Lessons from editing a minibinder against a universal stress protein

The target is a universal stress protein from Chitiniphilus.

Target sequence: MLKILVPVDGSENAKRALAHVIELTQSGLPLQVHLLNVQSPLQSKISLNAIASQATLDAYFHELGDEALAAGLALLNQARVPYQYSVEFGPPAKTIVDEAQKRGCHRIVMGTRGFGLISNLVVGSIAYQVVHLSTLPVTLVQ

Starting minibinder: MIDLKGYKLIEIYSGDKHIILWLRKNPEDPKKYEVYYRDAGSDDLKEEKNLTEEELIELIESF

Backbone model:
């Protein structure tokens, strides 16, 4: 059974990448999805020093990750696609590649244009960084 | 005839298009890329040598 890592960040581009994978299952390809969100404090641009504890920060970033996953999980449940999911912390491209290897994924499917209205370069840069870092096949959905 | 062993395989989906692309760094200039690509339903393999990273991104986004 083909296991596909799909990183999501709440963007429409990430939804299109996931929709592509769901369409593959509906054409009869047996597969399962690992839905991944990566949290990076620098990308969140939130000063949390006033909140104080590391445990509070960890809970906050997990909540943001759960919010980023929510639409994708709903789509996977509606389509009855087998899945696992996680929220991980770290540099996005390296974390994506490492998680795909750790989870035994056979390929990565991701969007090339993410939060384009606000930070086009950041999302595009992540997809191409994944292409450079990955030893697994990468599918880019535009 | 062309041996693409050792290239990275990338698939690009853009609207109705499905492109298969093979990529490696140019062995003579590691800042540049060698790329072969075709439509998934075609045998017409195209070649681009000496692409910068910016030109590679422009090519992929042109599909």
């Amino acid at each position: 059974m083909l296991k596909i890592l799909v990183p999501v960040d709440g963007s429409e581009n990430a939804k299109r990448a996931l929709a592509h994978v769901i369409e593959l299952t509906q054409s009869g390809l047996p597969l399962q999805v690992h839905l991944l969100n990566v949290q990076s404090p620098l990308q969140s641009k939130i000063s949390l020093n006033a909140i104080a504890s590391q445990a509070t920060l960890d809970a906050y970033f997990h909540e943001l990750g759960d919010e980023a996953l929510a639409a994708g999980l709903a789509l996977l449940n509606q389509a009855r696609v087998p899945y696992q999911y996680s929220v991980e912390f770290g540099p996005p491209a390296k974390t994506i590649v490492d998680e795909a290897q750790k989870r035994g994924c056979h390929r990565i499917v991701m969007g090339t244009r993410g939060f384009g209205l606000i930070s086009n370069l950041v999302v595009g840069s992540i997809a191409y960084q994944v292409v450079h870092l990955s030893t697994l096949p990468v599918t880019l959905v535009q | 005839m062309i041996d693409l062993k050792g290239y990275k395989l990338i698939e690009i989906y853009s609207g109705d298009k499905h492109i298969i692309l093979w990529l490696r760094k140019n062995p003579e200039d590691p800042k540049k890329y060698e790329v072969y690509y075709r439509d998934a339903g075609s045998d017409d393999l195209k070649e681009e040598k000496n692409l910068t990273e910016e030109e590679l991104i422009e090519l992929i986004e042109s599909f």

Every structure and change in binding below is a computational prediction, and none is a measurement.

The first candidate, L9E/I12L/S14D, is predicted to bind far worse than the starting design, our initial baseline. All the edits lie in the binder's first strand, which pairs with a target strand. Where L9 only grazes the target, E9 forms a salt bridge with target R107 and backbone hydrogen bonds with V138. However, L12 keeps only L140 of the old contacts with target L140 and Q142, although D14 now rests against Q142. No single edit can be blamed, but a new salt bridge evidently does not guarantee a better design.

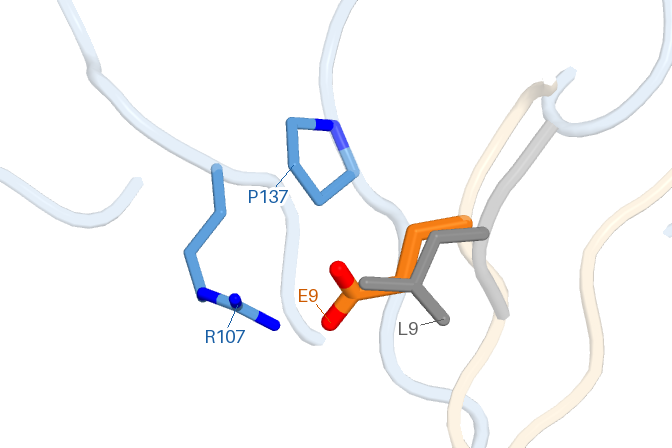
L9E is shown near target R107 and P137, with the old side chain gray, the new one orange and target residues blue. The close-ups each come from a single predicted structure, whose polar contacts are dashed; the text follows the consensus of the predictions, so the two can differ.

For K8F, the predicted outcome is a large loss in engagement of the target. K8, in the first strand, hydrogen bonds to the backbone of target V131, H132 and S134. Phenylalanine lies against V131, S134, T135, L136 and V138, but its ring cannot make those bonds. This suggests that the site values a polar partner over nonpolar bulk.

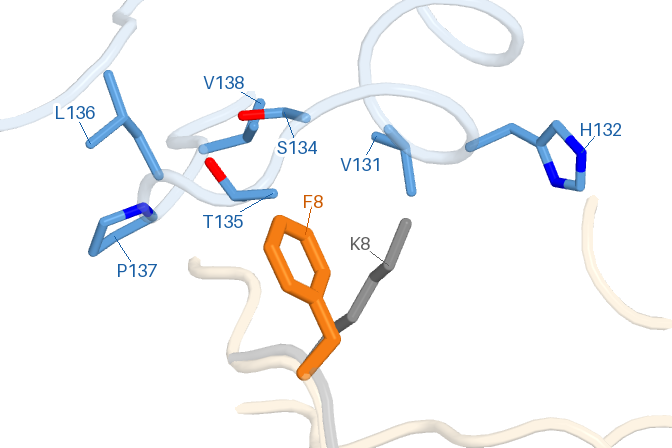
K8F is shown with target V131, H132 and the stretch from S134 to V138.

Per the model, L9D/Y13T/Y33T probably impairs recognition severely. D9 hardly reaches the target. In the first strand, T13 retains the backbone pairing and the contact with target H20 but loses tyrosine's contact with T139. In the third strand, T33 gives up the hydrogen bond and packing that Y33 has with target H132. Shrinking both aromatic residues plausibly costs useful surface, though the edits cannot be separated.

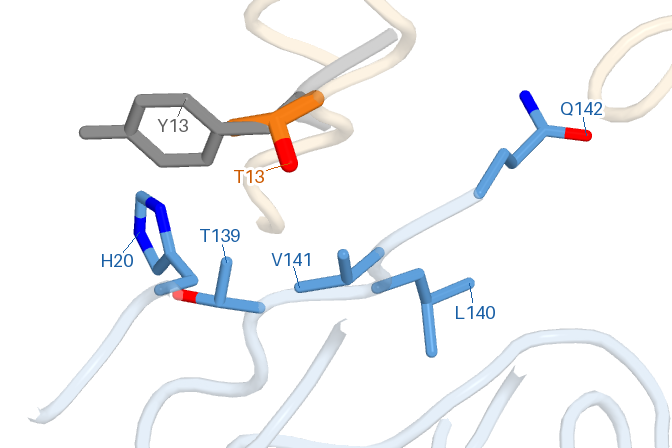
Y13T is shown with target H20 and T139 through Q142.

The candidate K8E/E11I/L23M greatly hurts predicted binding. The model cannot place it on the target with confidence, so we can reason only from what is removed. E8 lacks lysine's hydrogen bond donor, and I11 cannot replace the salt bridge from the first strand's E11 to target R107. L23, in the second strand, has only a marginal contact with target V131 to lose.

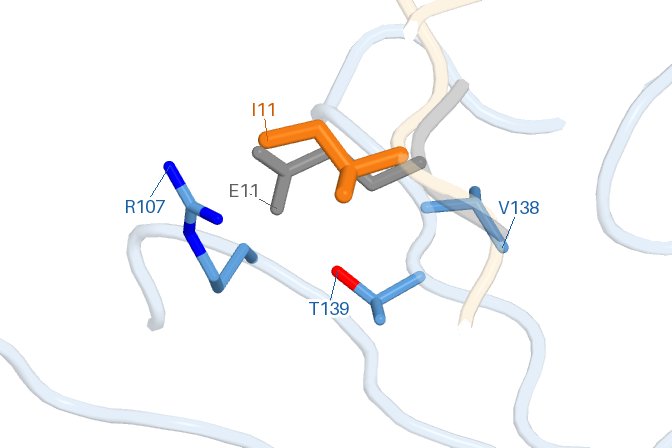
E11I is shown near target R107, V138 and T139, with the variant laid onto the baseline's pose.

With K8N, predicted engagement improves. Asparagine keeps a hydrogen bond to the target backbone at S134 while giving up those to V131 and H132. Along the same binder strand, L9 settles against target P137, I10 against V138 and S14 against Q142, although E11 loses its hydrogen bond to T139. A short, neutral amide may satisfy the target loop while letting the strand seat more closely. K8N enters the baseline.

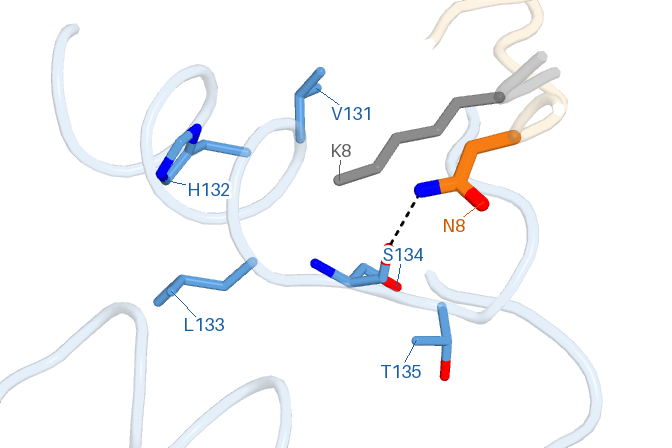
K8N is shown beside target residues V131 through T135.

According to the model, E11K probably weakens recognition a great deal. Lysine preserves the backbone bonds to target V138 and L140 and the packing on T139, but the salt bridge with R107 becomes a close approach of positive charges. Binder L9, I10 and I60 also lose nonpolar contacts. Repulsion is the natural explanation, and intact strand pairing does not compensate.

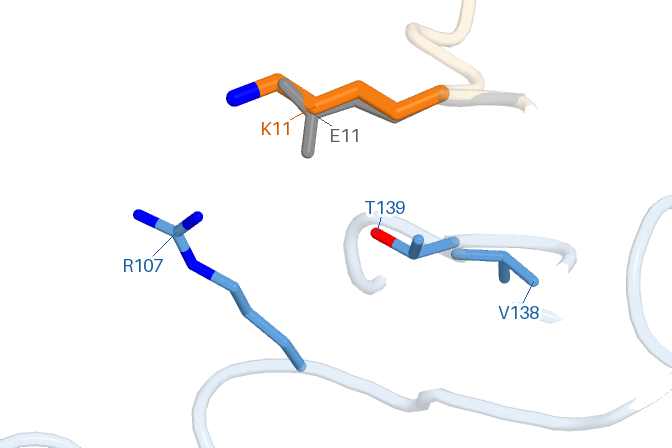
E11K is shown with target R107, V138 and T139.

Evaluating S14R/E34D/E61K gives a steep fall in predicted binding. R14 adds a hydrogen bond to target Q142, and position 34, in the third strand, has no lasting target contact before or after. In the binder's helix, E61 hydrogen bonds to target Y128, whereas K61 finds no stable partner. Packing around target L140 also thins. The charge reversal at 61 is a reasonable suspect, but it is not tested alone.

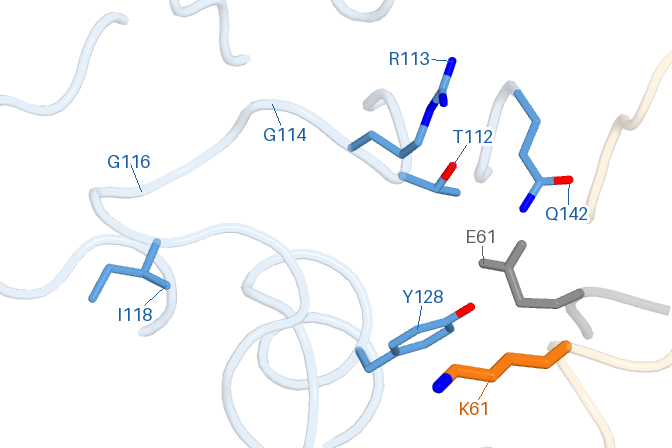
E61K is shown among target T112, R113, G114, G116, I118, Y128 and Q142.

The computed outcome of I10L is a large loss. Both isomers touch the same nonpolar target residues, V131, V138 and L140. The differences appear elsewhere: binder I12 loses contact with target L140 and Q142, and binder I60 with L140. Isoleucine branches at its beta carbon and favors strand geometry, so it may hold the neighboring side chains in better positions.

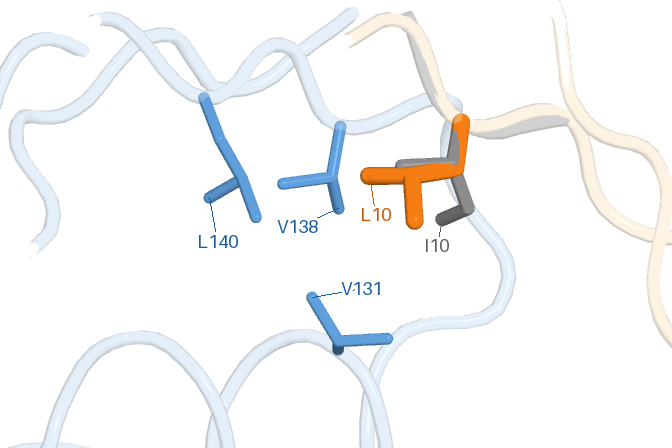
I10L is shown against target V131, V138 and L140.

Per the model, K25R probably leaves recognition intact. This position in the binder's second strand only brushes target H132 with either side chain. Keeping the same charge at the edge of the interface seems to matter little, and the baseline still carries only K8N.

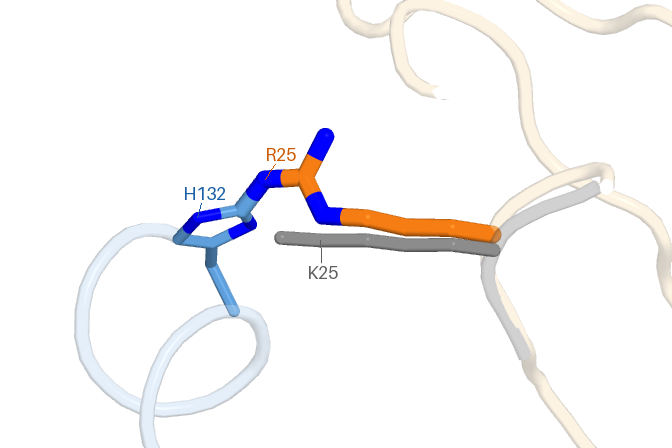
K25R is shown beside target H132.

The next candidate, L9I, hurts predicted binding badly. Isoleucine keeps leucine's packing on target P137 and its backbone pairing with V138. Elsewhere, binder I10 loses contact with V138 and I60 with L140, while E11 and Y33 gain contacts with target T139 and H132, respectively. These mixed shifts do not explain so large a loss. They do warn against assuming that isoleucine suits every strand position.

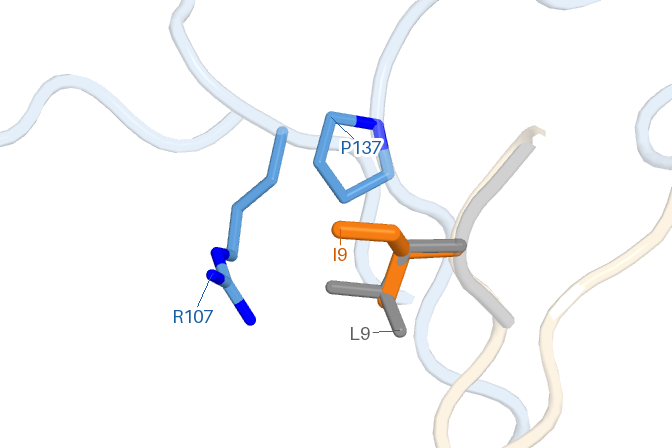
L9I is shown near target R107 and P137.

For M1S/K25R/I57V, the model predicts improved engagement. Position 1, in a loop, makes no persistent target contact, and R25 still only skims target H132. In the helix, the smaller V57 packs on target Y128 as I57 does. Binder N8 gains a hydrogen bond to the backbone of target L136, which may help. K25R makes little difference alone, but the contacts do not reveal which edit or combination is responsible. All three join the baseline.

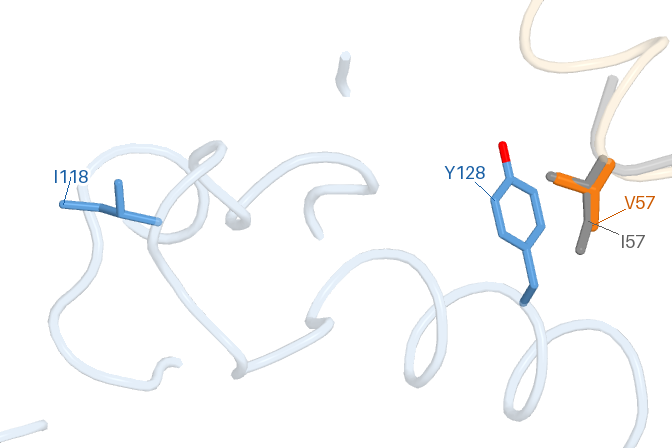
I57V is shown with target I118 and Y128.

By the model's estimate, S14R probably leaves recognition unchanged. S14 now both hydrogen bonds to and packs on target Q142, and arginine keeps only the packing. Binder I12 loses its Q142 contact, while R25 gains a bond to the backbone of target H132. This tolerance points toward the other edits in S14R/E34D/E61K as the source of that loss, though the baseline has since changed. S14 stays.

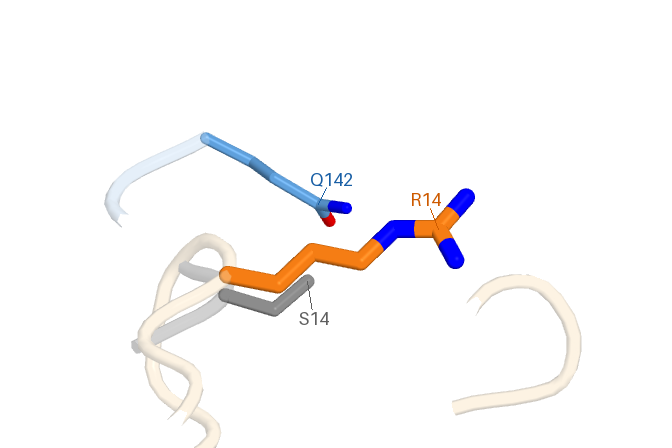
S14R is shown beside target Q142.

When E53F is evaluated, it helps predicted binding. Glutamate at this helix position lies against target H132, whereas phenylalanine packs on Y128, joining binder V57 and I60. An aromatic ring offers a broad nonpolar surface to the tyrosine and needs no polar partner, which plausibly explains the gain. The baseline takes on E53F.

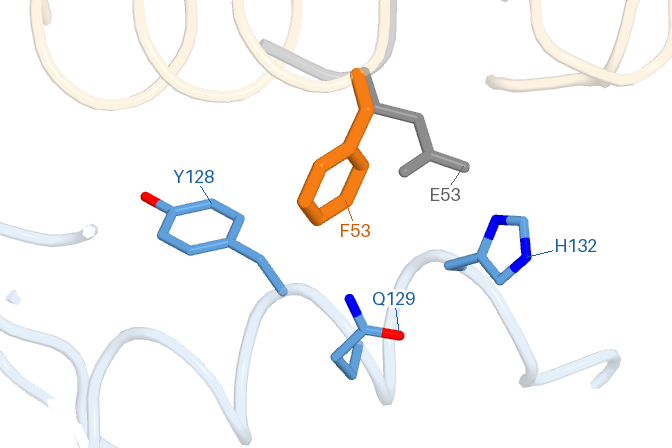
E53F is shown with target Y128, Q129 and H132.

The predicted result of I10L/F53Y/E61Y is a large loss of engagement. L10 adds contact with target L140, but binder I12 loses it, as happens with I10L alone. Y53 stays on target Y128 and also reaches V123. Y61 makes only glancing contacts, giving up glutamate's hydrogen bond to Y128 and its packing on G114 and Y128. Since I10L is already costly by itself, we cannot judge either tyrosine separately.

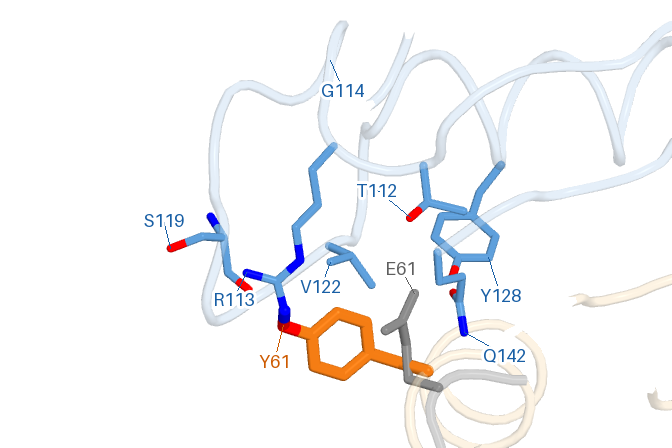
E61Y is shown among target T112, R113, G114, S119, V122, Y128 and Q142.

Per the model, Y13N probably impairs recognition. Asparagine maintains the backbone bonds to target L140 and Q142 but loses the ring's packing on H20 and T139. Binder S14 also loses its hydrogen bond to Q142. Together with the candidate containing Y13T, this suggests that a large side chain here contributes something beyond strand pairing.

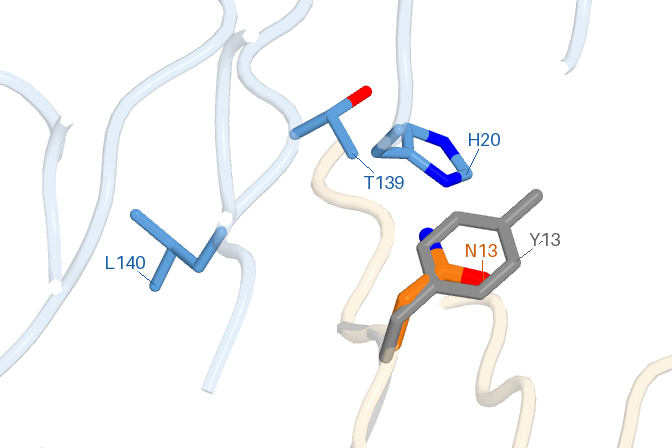
Y13N is shown with target H20, T139 and L140.

The edit I60L neither helps nor hurts predicted binding. I60, in the helix, touches target Y128 and L140. Leucine keeps Y128, loses L140 and makes a hydrogen bond to target Q142 through its backbone. The exchange seems roughly even, in contrast to the same edit at strand position 10. The baseline keeps I60.

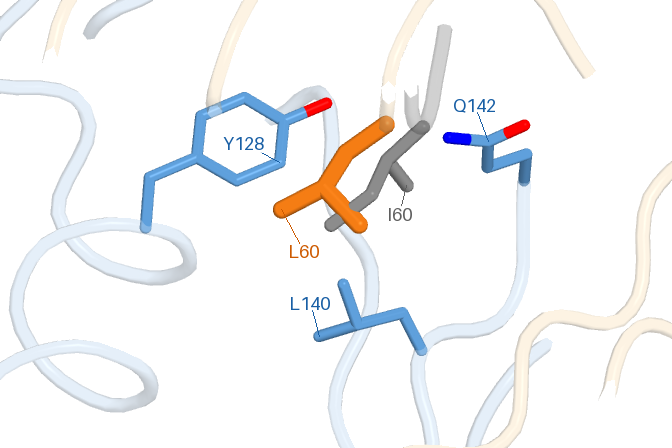
I60L is shown with target Y128, L140 and Q142.

For L9V/S14L/I60L, the computed outcome is a loss. V9 retains backbone pairing with target V138 but no longer packs on P137. L14 touches target Q142 without serine's hydrogen bond, L60 loses L140, and binder I12 loses both L140 and Q142. Because I60L alone is tolerated, the strand edits are the likelier cause, singly or in combination.

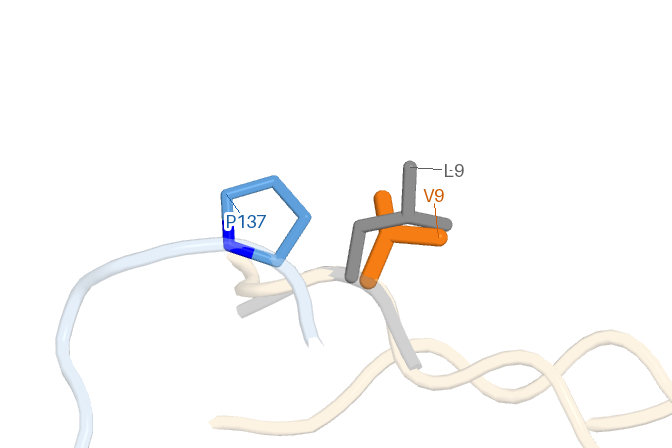
L9V is shown beside target P137.

The best design overall carries M1S/K8N/K25R/E53F/I57V. It is predicted to bind far better than the starting design, and its modelled interface is confident.

Final minibinder: SIDLKGYNLIEIYSGDKHIILWLRRNPEDPKKYEVYYRDAGSDDLKEEKNLTFEELVELIESF

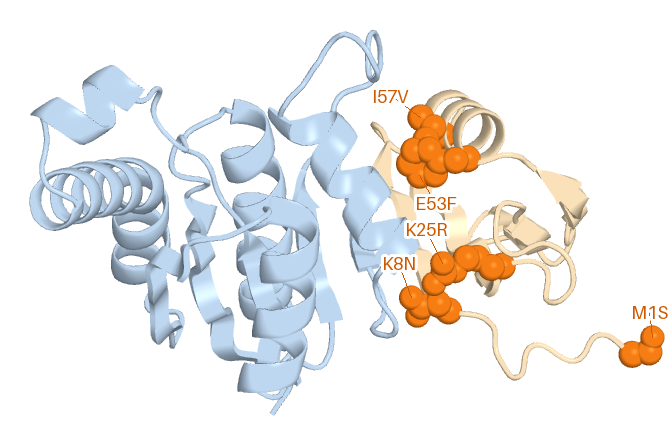
The final complex is shown with the target pale blue, the binder pale orange and the side chains that differ from the start as orange spheres.

For this target, the predictions favor a binder strand that pairs with the backbone at target V138, L140 and Q142 and presents well-matched side chains. Binder position 8 does best with a short polar amide bonding to the target backbone at S134 and L136. Position 9 favors leucine against P137, and position 10 favors isoleucine against V131 and V138. Position 11 wants a negative charge facing R107, and position 13 a large ring against H20 and T139. Isoleucine at 12 covers L140 and Q142, though it is never varied alone, while position 14 accepts serine or arginine.

The predictions also favor a binder helix that surrounds target Y128 with nonpolar side chains: phenylalanine at 53, valine at 57, and isoleucine or leucine at 60. Binder E61 adds a hydrogen bond to Y128, and R25 and Y33 bond to target H132, although their individual value is less certain.

The changes to avoid, by these predictions, are a positive charge at 11, a bulky nonpolar ring at 8, a small side chain at 13, and swaps between leucine and isoleucine at 9 or 10. Along this strand, even a conservative edit that keeps its own contacts can disturb those of its neighbors.